# A minibinder against Dictyostelium ribosomal protein uL11m

The binder covers a largely helical surface of the large ribosomal subunit protein uL11m from Dictyostelium discoideum. One helix presents a hydrophobic patch bordered by charged side chains, and a nearby loop offers a tryptophan. The 81-residue minibinder meets this surface mainly with three strands.

Target sequence: MTYISKKQAAKKVIVREKPILVRLKLIIGAGTASMTPPLGPNLGQYGINSIEFFNDFNTETKELFETGLALRVILWINVMKAFYFELQMPKISNLLKEYYKVECEAAKGGNVYIEKERLLKDCFKIAILLCTFNKAEKQWEQIEKKYLRITVLEILGTCRSCKIYVKKAENE

Starting binder: MTKEELKKIFKKKLRKAVKKLKKEGGIAILLVPDLDGDYVYALALLYFKGKLRYILVPISESKNGLSEEEYDELIKEVINE

The two are predicted to dock like this:
């Protein structure tokens, strides 16, 4: 599942008129792209306008996501050093395992128990992220409550598949 | 608990979440209980470009608390402070 903004889609048409030199897979926190290592040096070696990339990425992701949320980025660079990028949604199971990494490691493949409030909040955050990726360009005011509820139920189903269960609120 | 106690607790939590969001940005999720403590709504808040947006989502059919309309009014009151 991939997301491309209107701006990057327009750039894709132009970038694809020339041969693609390289396709980079990056992990960047929403709104936090900068010249700091490792991102700055990695982009510098390909000769693209890194500042343009940081500004586009940060602007586009701040509208949609909590600052710092790890996003998978596919960056396409042509032989003329023009670029566009797409965002790739991680699988729900991978997001859940990352959110609960410590608990999953402690369980050693067994069942993981998460406080109800924490689990519901995390499922709603993931659901909002998925609703954003399911529409090419989505404003928050246009998210339908029914779709959001159904998406949360699907994520809770994925939790059970990943052996992630609710524990009592009083347990820590 | 009484409806007035619930309103007071909700407004206090909401003010904290709004203050944090205005400072840090991002998304906040508040779980909203009925009078018995069972969660009946999820409130998602987003602060971006000086604008606070929200979605209030029913997650239970319980009527033992404030209505969705009552919560919408409280949220708008706090947001417009």
């Amino acid at each position: 599942m991939t997301y491309i903004s209107k701006k990057q889609a327009a750039k894709k048409v132009i970038v694809r008129e020339k041969p693609i030199l390289v396709r980079l897979k990056l992990i960047i926190g929403a709104g936090t792209a900068s010249m700091t290592p490792p991102l700055g040096p990695n982009l510098g070696q390909y000769g693209i306008n890194s500042i343009e990339f940081f500004n586009d990425f940060n602007t586009e992701t701040k509208e949609l996501f909590e600052t710092g949320l790890a996003l998978r980025v596919i960056l396409w660079i042509n032989v003329m050093k023009a670029f566009y990028f797409e965002l790739q949604m991680p699988k729900i199971s991978n997001l859940l395992k990352e959110y609960y990494k410590v608990e999953c490691e402690a369980a050693k493949g067994g069942n993981v128990y998460i406080e109800k409030e924490r689990l519901l909040k995390d499922c709603f955050k993931i659901a909002i992220l998925l609703c954003t990726f399911n529409k090419a360009e989505k404003q928050w005011e246009q998210i339908e409550k029914k779709y959001l509820r159904i998406t949360v139920l699907e994520i809770l189903g994925t939790c059970r598949s990943c052996k992630i269960y609710v524990k009592k609120a009083e347990n820590e | 608990m009484t409806k007035e106690e619930l309103k007071k607790i909700f407004k206090k939590k909401l003010r904290k979440a709004v203050k944090k969001l205005k400072k840090e940005g991002g998304i906040a999720i508040l779980l909203v209980p009925d009078l018995d403590g069972d969660y009946v709504y999820a409130l998602a808040l987003l602060y971006f470009k000086g604008k606070l947006r929200y979605i209030l989502v029913p997650i239970s059919e319980s009527k033992n608390g404030l209505s969705e309309e009552e919560y919408d009014e409280l949220i708008k009151e706090v947001i417009n402070e």

The structures and all effects on binding come from computational prediction, with nothing measured. Each variant is built on and compared with the baseline, the best design at that point.

## The Phe124 patch and the Trp140 loop

Variant 1 swaps binder Ile29 to Glu, Ala42 to Arg and Ile55 to Tyr, one on each strand, and predicted binding is far weaker. In the baseline, Ile29 lies against target Lys121, Phe124 and Lys125, Ala42 against Phe124, and Ile55 against Ile143. The variant cannot be placed reliably on the target. Two new charges beside Phe124 are a plausible cause, though the tyrosine may contribute.

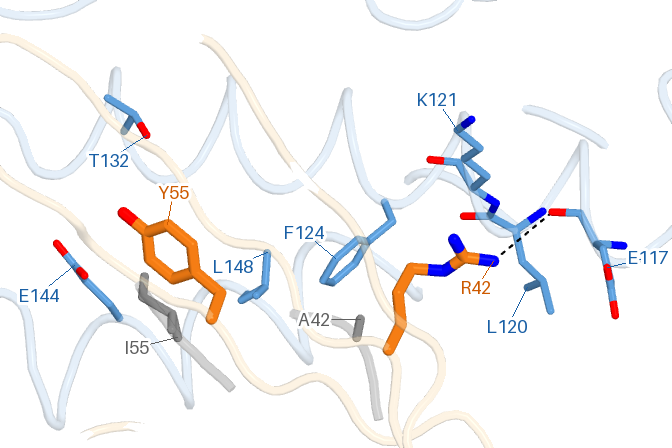
Binder Ile55 to Tyr and Ala42 to Arg, with old side chains gray, new ones orange, and target residues including Phe124 and Leu148 blue. Each close-up shows one of several predicted models, with close polar atoms joined by dashes; the text counts only contacts that most of the models share.

Variant 2 changes Ile27 to Gln on the first strand and Ala44 to Val on the second, and is computed to be probably unfavorable. Ile27 reaches target Ile128 and Trp140, while Ala44 only grazes Ile128. Neither replacement holds a steady contact, and the binder shifts, losing links to target Lys125, Glu141 and Lys145. A polar amide may suit this nonpolar spot poorly.

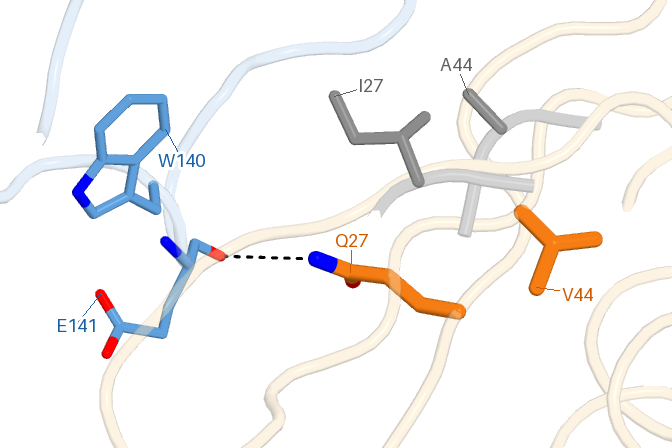
Binder Ile27 to Gln and Ala44 to Val with target Trp140 and Glu141, the old binder overlaid on the new pose.

In variant 3, Arg53 to Asn on the third strand leaves predicted binding about the same. The arginine's salt bridge to target Glu141 gives way to an asparagine contact with Trp140, and binder Lys49 gains a backbone hydrogen bond to target Glu63. The bridge appears replaceable.

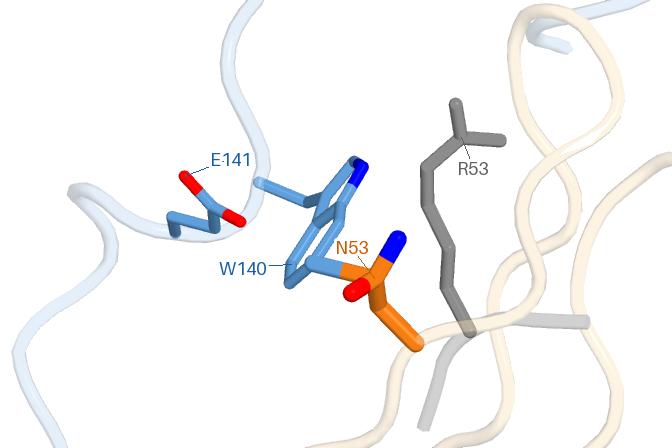
Binder Arg53 to Asn beside target Trp140 and Glu141.

## The helical face and its edges

Variant 4 combines Gly26 to Lys, Leu31 to Lys and Ile59 to Tyr, which are predicted to destabilize the complex greatly. Leu31, on the first strand, sits among target Glu117, Leu120 and Lys121. In the binder's loops, Gly26 skims target Glu66 and Ile59 touches Phe124. No dependable arrangement emerges for the variant, so it is only an inference that lysine fits badly between Leu120 and the positive Lys121.

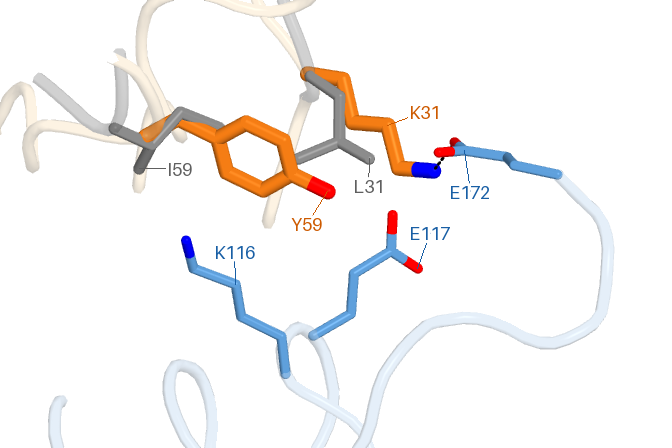
Binder Leu31 to Lys and Ile59 to Tyr with target Lys116, Glu117 and Glu172, the old binder overlaid on the new pose.

With Ala44 to Trp, Arg53 to Lys and Ile59 to Phe, variant 5 is computed to be highly unfavorable. The original residues meet target Ile128, Glu141 and Phe124, respectively, but the variant's position is too uncertain to assign contacts. Tryptophan may be too large for the space beside Ile128, although no swap is isolated.

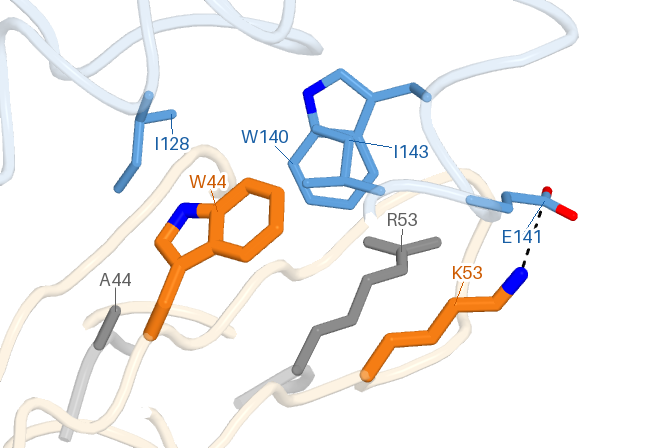
Binder Ala44 to Trp and Arg53 to Lys near target Ile128, Trp140 and Glu141.

## Around Lys145 and Arg149

Variant 6 swaps Val57 to Asp and Glu68 to Gln, and predicted binding is much weaker. Val57, on the third strand, rests against target Phe124 and Arg149, while Glu68, on the second helix, forms a salt bridge with Lys145. The variant finds no clear placement. Burying a carboxylate against Phe124 could be costly even with an arginine nearby.

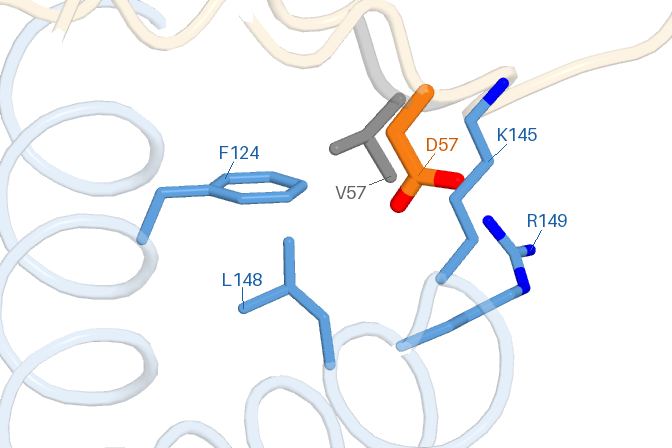
Binder Val57 to Asp among target Phe124, Lys145, Leu148 and Arg149.

Glu68 to Asp alone, in variant 7, is computed to be roughly neutral. The shorter side chain loses the bridge to target Lys145, while contacts elsewhere adjust, including a new backbone hydrogen bond between binder Gly26 and target Glu63. This bridge also seems dispensable, making Val57 to Asp the likelier problem in variant 6. The starting design remains the baseline.

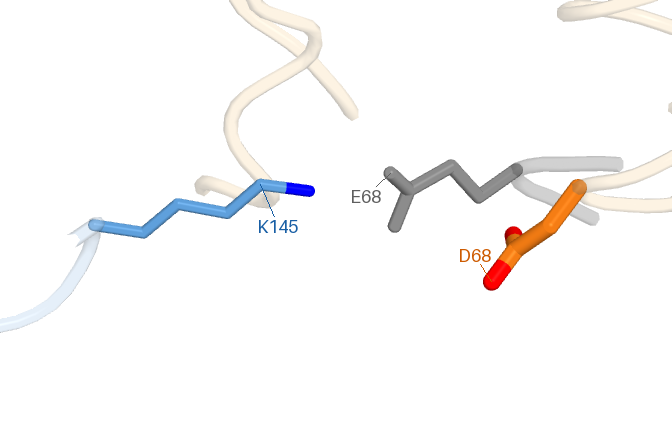
Binder Glu68 to Asp with target Lys145.

## The first two strands, from Glu117 to Trp140

Variant 8 pairs Leu31 to Ile with Phe48 to Lys, is predicted to stabilize the complex, and becomes the baseline. Ile31 keeps the leucine's contacts with target Glu117, Leu120 and Lys121. On the second strand, Phe48 touches target Lys62 and Glu63, whereas Lys48 touches only Glu63, whose charge it complements. Binder Tyr39 trades its hydrogen bond to Glu117 for contact with target Lys116 and Leu120. Either swap could supply the gain.

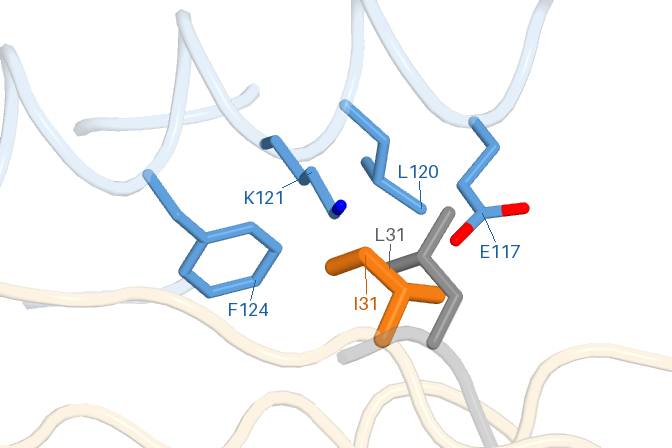
Binder Leu31 to Ile with target Glu117, Leu120, Lys121 and Phe124.

Variant 9 changes Val32 to Ile on the first strand. Predicted binding is stronger, and the swap is carried forward. Neither side chain makes a lasting contact with the target, so direct contacts do not explain the result. Binder Tyr39 regains its hydrogen bond to target Glu117, which may reflect an adjustment within the binder.

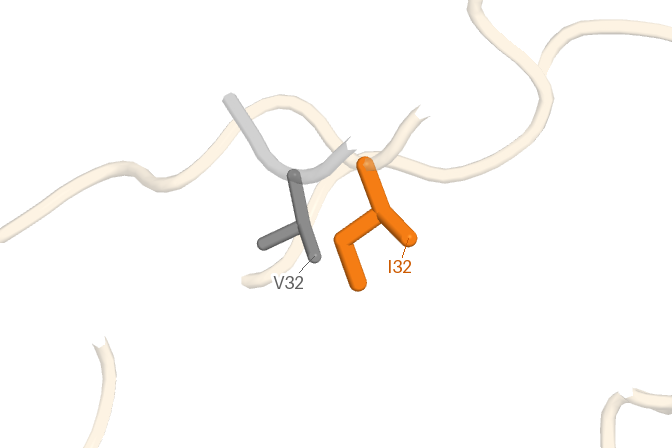
Binder Val32 to Ile, with no target residue near enough to draw.

Ala28 to Glu, Ala44 to Val and Leu46 to Ile make up variant 10, which is computed to be slightly favorable and becomes the baseline. Position 28 has no steady target contact before or after. On the second strand, Val44 settles against target Ile128, which alanine hardly reaches, and Ile46 keeps the contact with Trp140. Better filling of space may help, as may the preference of branched valine and isoleucine for strands. Since valine is accepted here, Ile27 to Gln is the more suspect swap in variant 2.

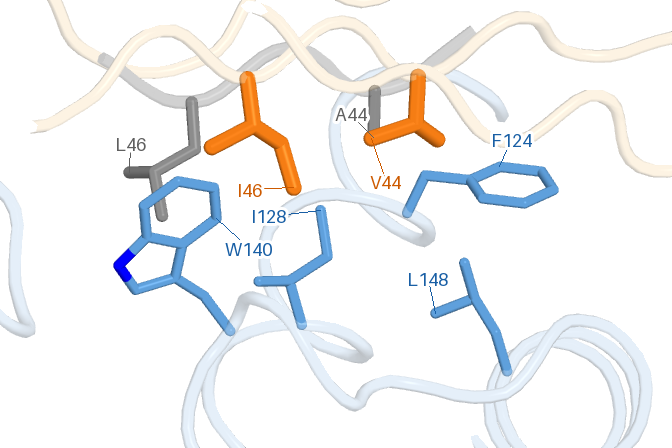
Binder Ala44 to Val and Leu46 to Ile with target Phe124, Ile128 and Trp140.

## From Glu63 to the hydrophobic center

Variant 11 swaps Val44 to Leu, Lys48 to Ile and Glu68 to Asp, and predicted binding is weaker. Leu44 touches target Phe124 as well as Ile128. In the current baseline, Lys48 contacts target Glu63 and Trp140 and hydrogen-bonds to the Glu63 backbone; isoleucine keeps both contacts but lacks that bond. Asp68 again gives up the Lys145 bridge, and binder Val57 loses target Arg149. Because Asp68 is neutral in variant 7, the missing hydrogen bond or the larger leucine is the likelier cause.

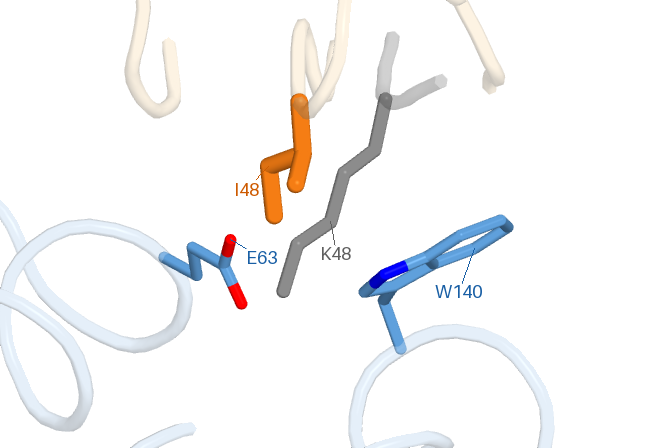
Binder Lys48 to Ile beside target Glu63 and Trp140.

Variant 12 introduces Ile31 to Trp, Val57 to Trp and Ile59 to Trp, with essentially no change in predicted binding, so the baseline stays. Trp57 keeps target Phe124 and Arg149 and adds Leu120, Val152 and Leu153. Trp31 leaves Leu120 and Lys121, touches Lys116 and hydrogen-bonds to Glu117, while Trp59 moves from Phe124 to Lys116. The binder shifts, its Ile27 losing target Ile128 and its Ile29 losing Phe124 and Lys125. Gains and losses seem to cancel.

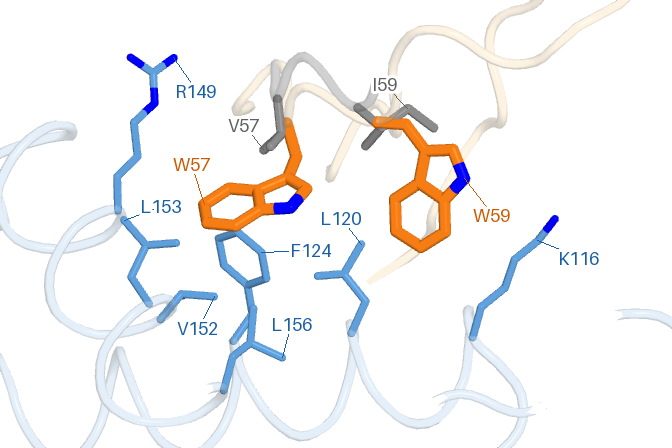
Binder Val57 to Trp and Ile59 to Trp with target Lys116, Phe124, Arg149 and Val152, the old binder overlaid on the new pose.

## The strands facing Trp140

Ile46 to Val and Val57 to Tyr, in variant 13, are predicted to destabilize the complex severely. Val46 still touches target Trp140. Tyr57, however, abandons Phe124 and Arg149 for Lys145 and Leu148 and hydrogen-bonds to the Trp140 backbone. Binder Ile27 also loses target Ile128. Size alone is an unlikely explanation, since tryptophan is accommodated at 57 in variant 12. Leaving Phe124 may matter more, though the smaller Val46 could contribute.

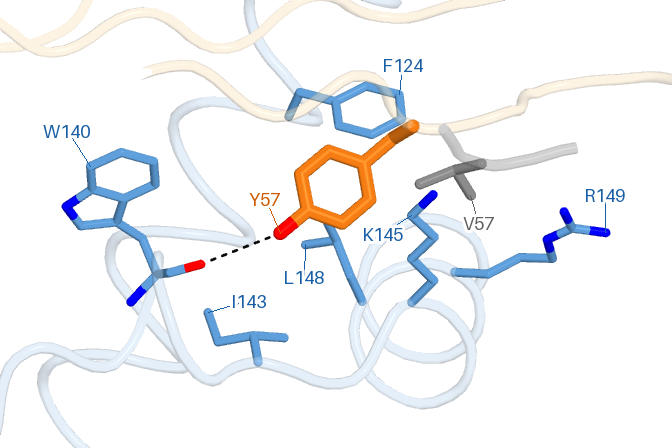
Binder Val57 to Tyr among target Phe124, Trp140, Lys145, Leu148 and Arg149.

Variant 14 carries only Ile46 to Asp and is computed to be strongly unfavorable. Isoleucine lies against target Trp140, whereas with aspartate the binder has no trustworthy placement. A short, charged side chain presumably loses nonpolar contact and is costly to shield from water beside the indole ring.

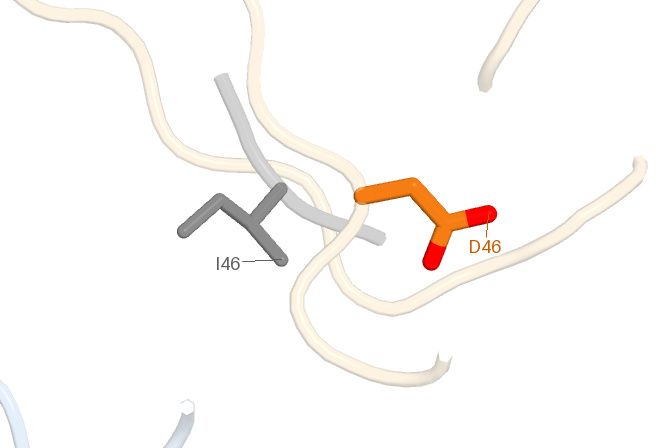
Binder Ile46 to Asp, the old binder overlaid on the new pose, with no target residue near enough to draw.

Variant 15 changes binder Ile46 to Gln, Arg53 to Asn and Lys63 to Glu, and predicted binding is slightly weaker. Gln46 maintains contact with target Trp140. Asn53 touches it too, but lacks the hydrogen bonds that Arg53 now makes to the backbone of target Trp140, Glu141 and Ile143. Binder position 63, in a loop, has no steady target contact in either form. The mild loss suggests that position 46 tolerates a neutral polar group much better than a negative charge.

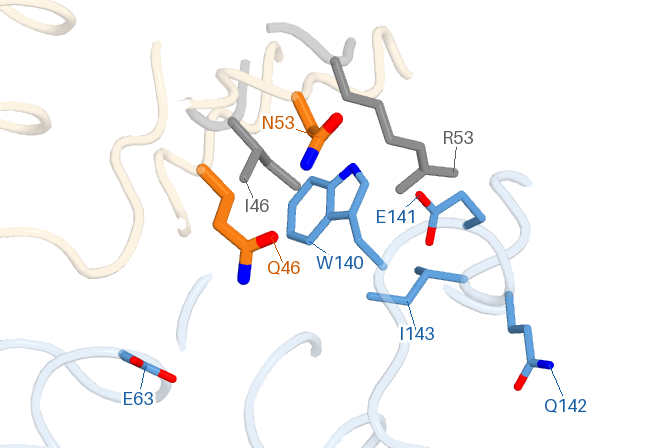
Binder Arg53 to Asn and Ile46 to Gln with target Glu63, Trp140, Glu141 and Ile143.

## The whole interface

The best design is variant 10, carrying Ala28 to Glu, Leu31 to Ile, Val32 to Ile, Ala44 to Val, Leu46 to Ile and Phe48 to Lys. Its predicted binding is far stronger than that of the starting design, and its interface is modelled with moderate confidence.

Final binder: MTKEELKKIFKKKLRKAVKKLKKEGGIEILIIPDLDGDYVYALVLIYKKGKLRYILVPISESKNGLSEEEYDELIKEVINE

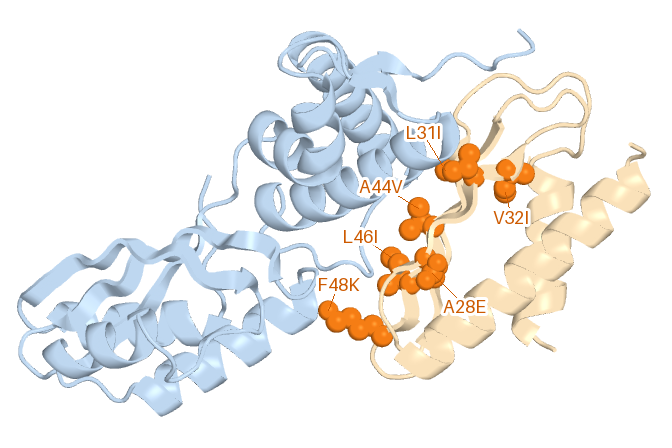
The final complex, with the target pale blue, the binder pale orange, and side chains that differ from the start as orange spheres.

The predictions favor a sheet of modestly sized hydrophobic side chains. Binder Ile29, Ala42, Val57 and Ile59 surround target Phe124, Ile27 and Val44 cover Ile128, Ile31 meets Leu120, Ile46 meets Trp140, and Ile55 meets Ile143. Isoleucine is also favored over valine at binder position 32, without steady target contact.

At the rim, the favored design uses Lys48 to reach the backbone of target Glu63 and Arg53 to reach that of the Trp140 loop. Binder Leu56 and Pro58 add backbone hydrogen bonds to target Lys145 and Arg149. The salt bridges to Glu141 and Lys145 each appear expendable.

The clearest thing to avoid is aspartate at binder position 46. Charges at 29, 31, 42 or 57, tryptophan at 44 and tyrosine at 57 are also suspect, though each is seen only alongside other swaps. Filling 31, 57 and 59 together with tryptophan brings no predicted gain over the compact aliphatic residues.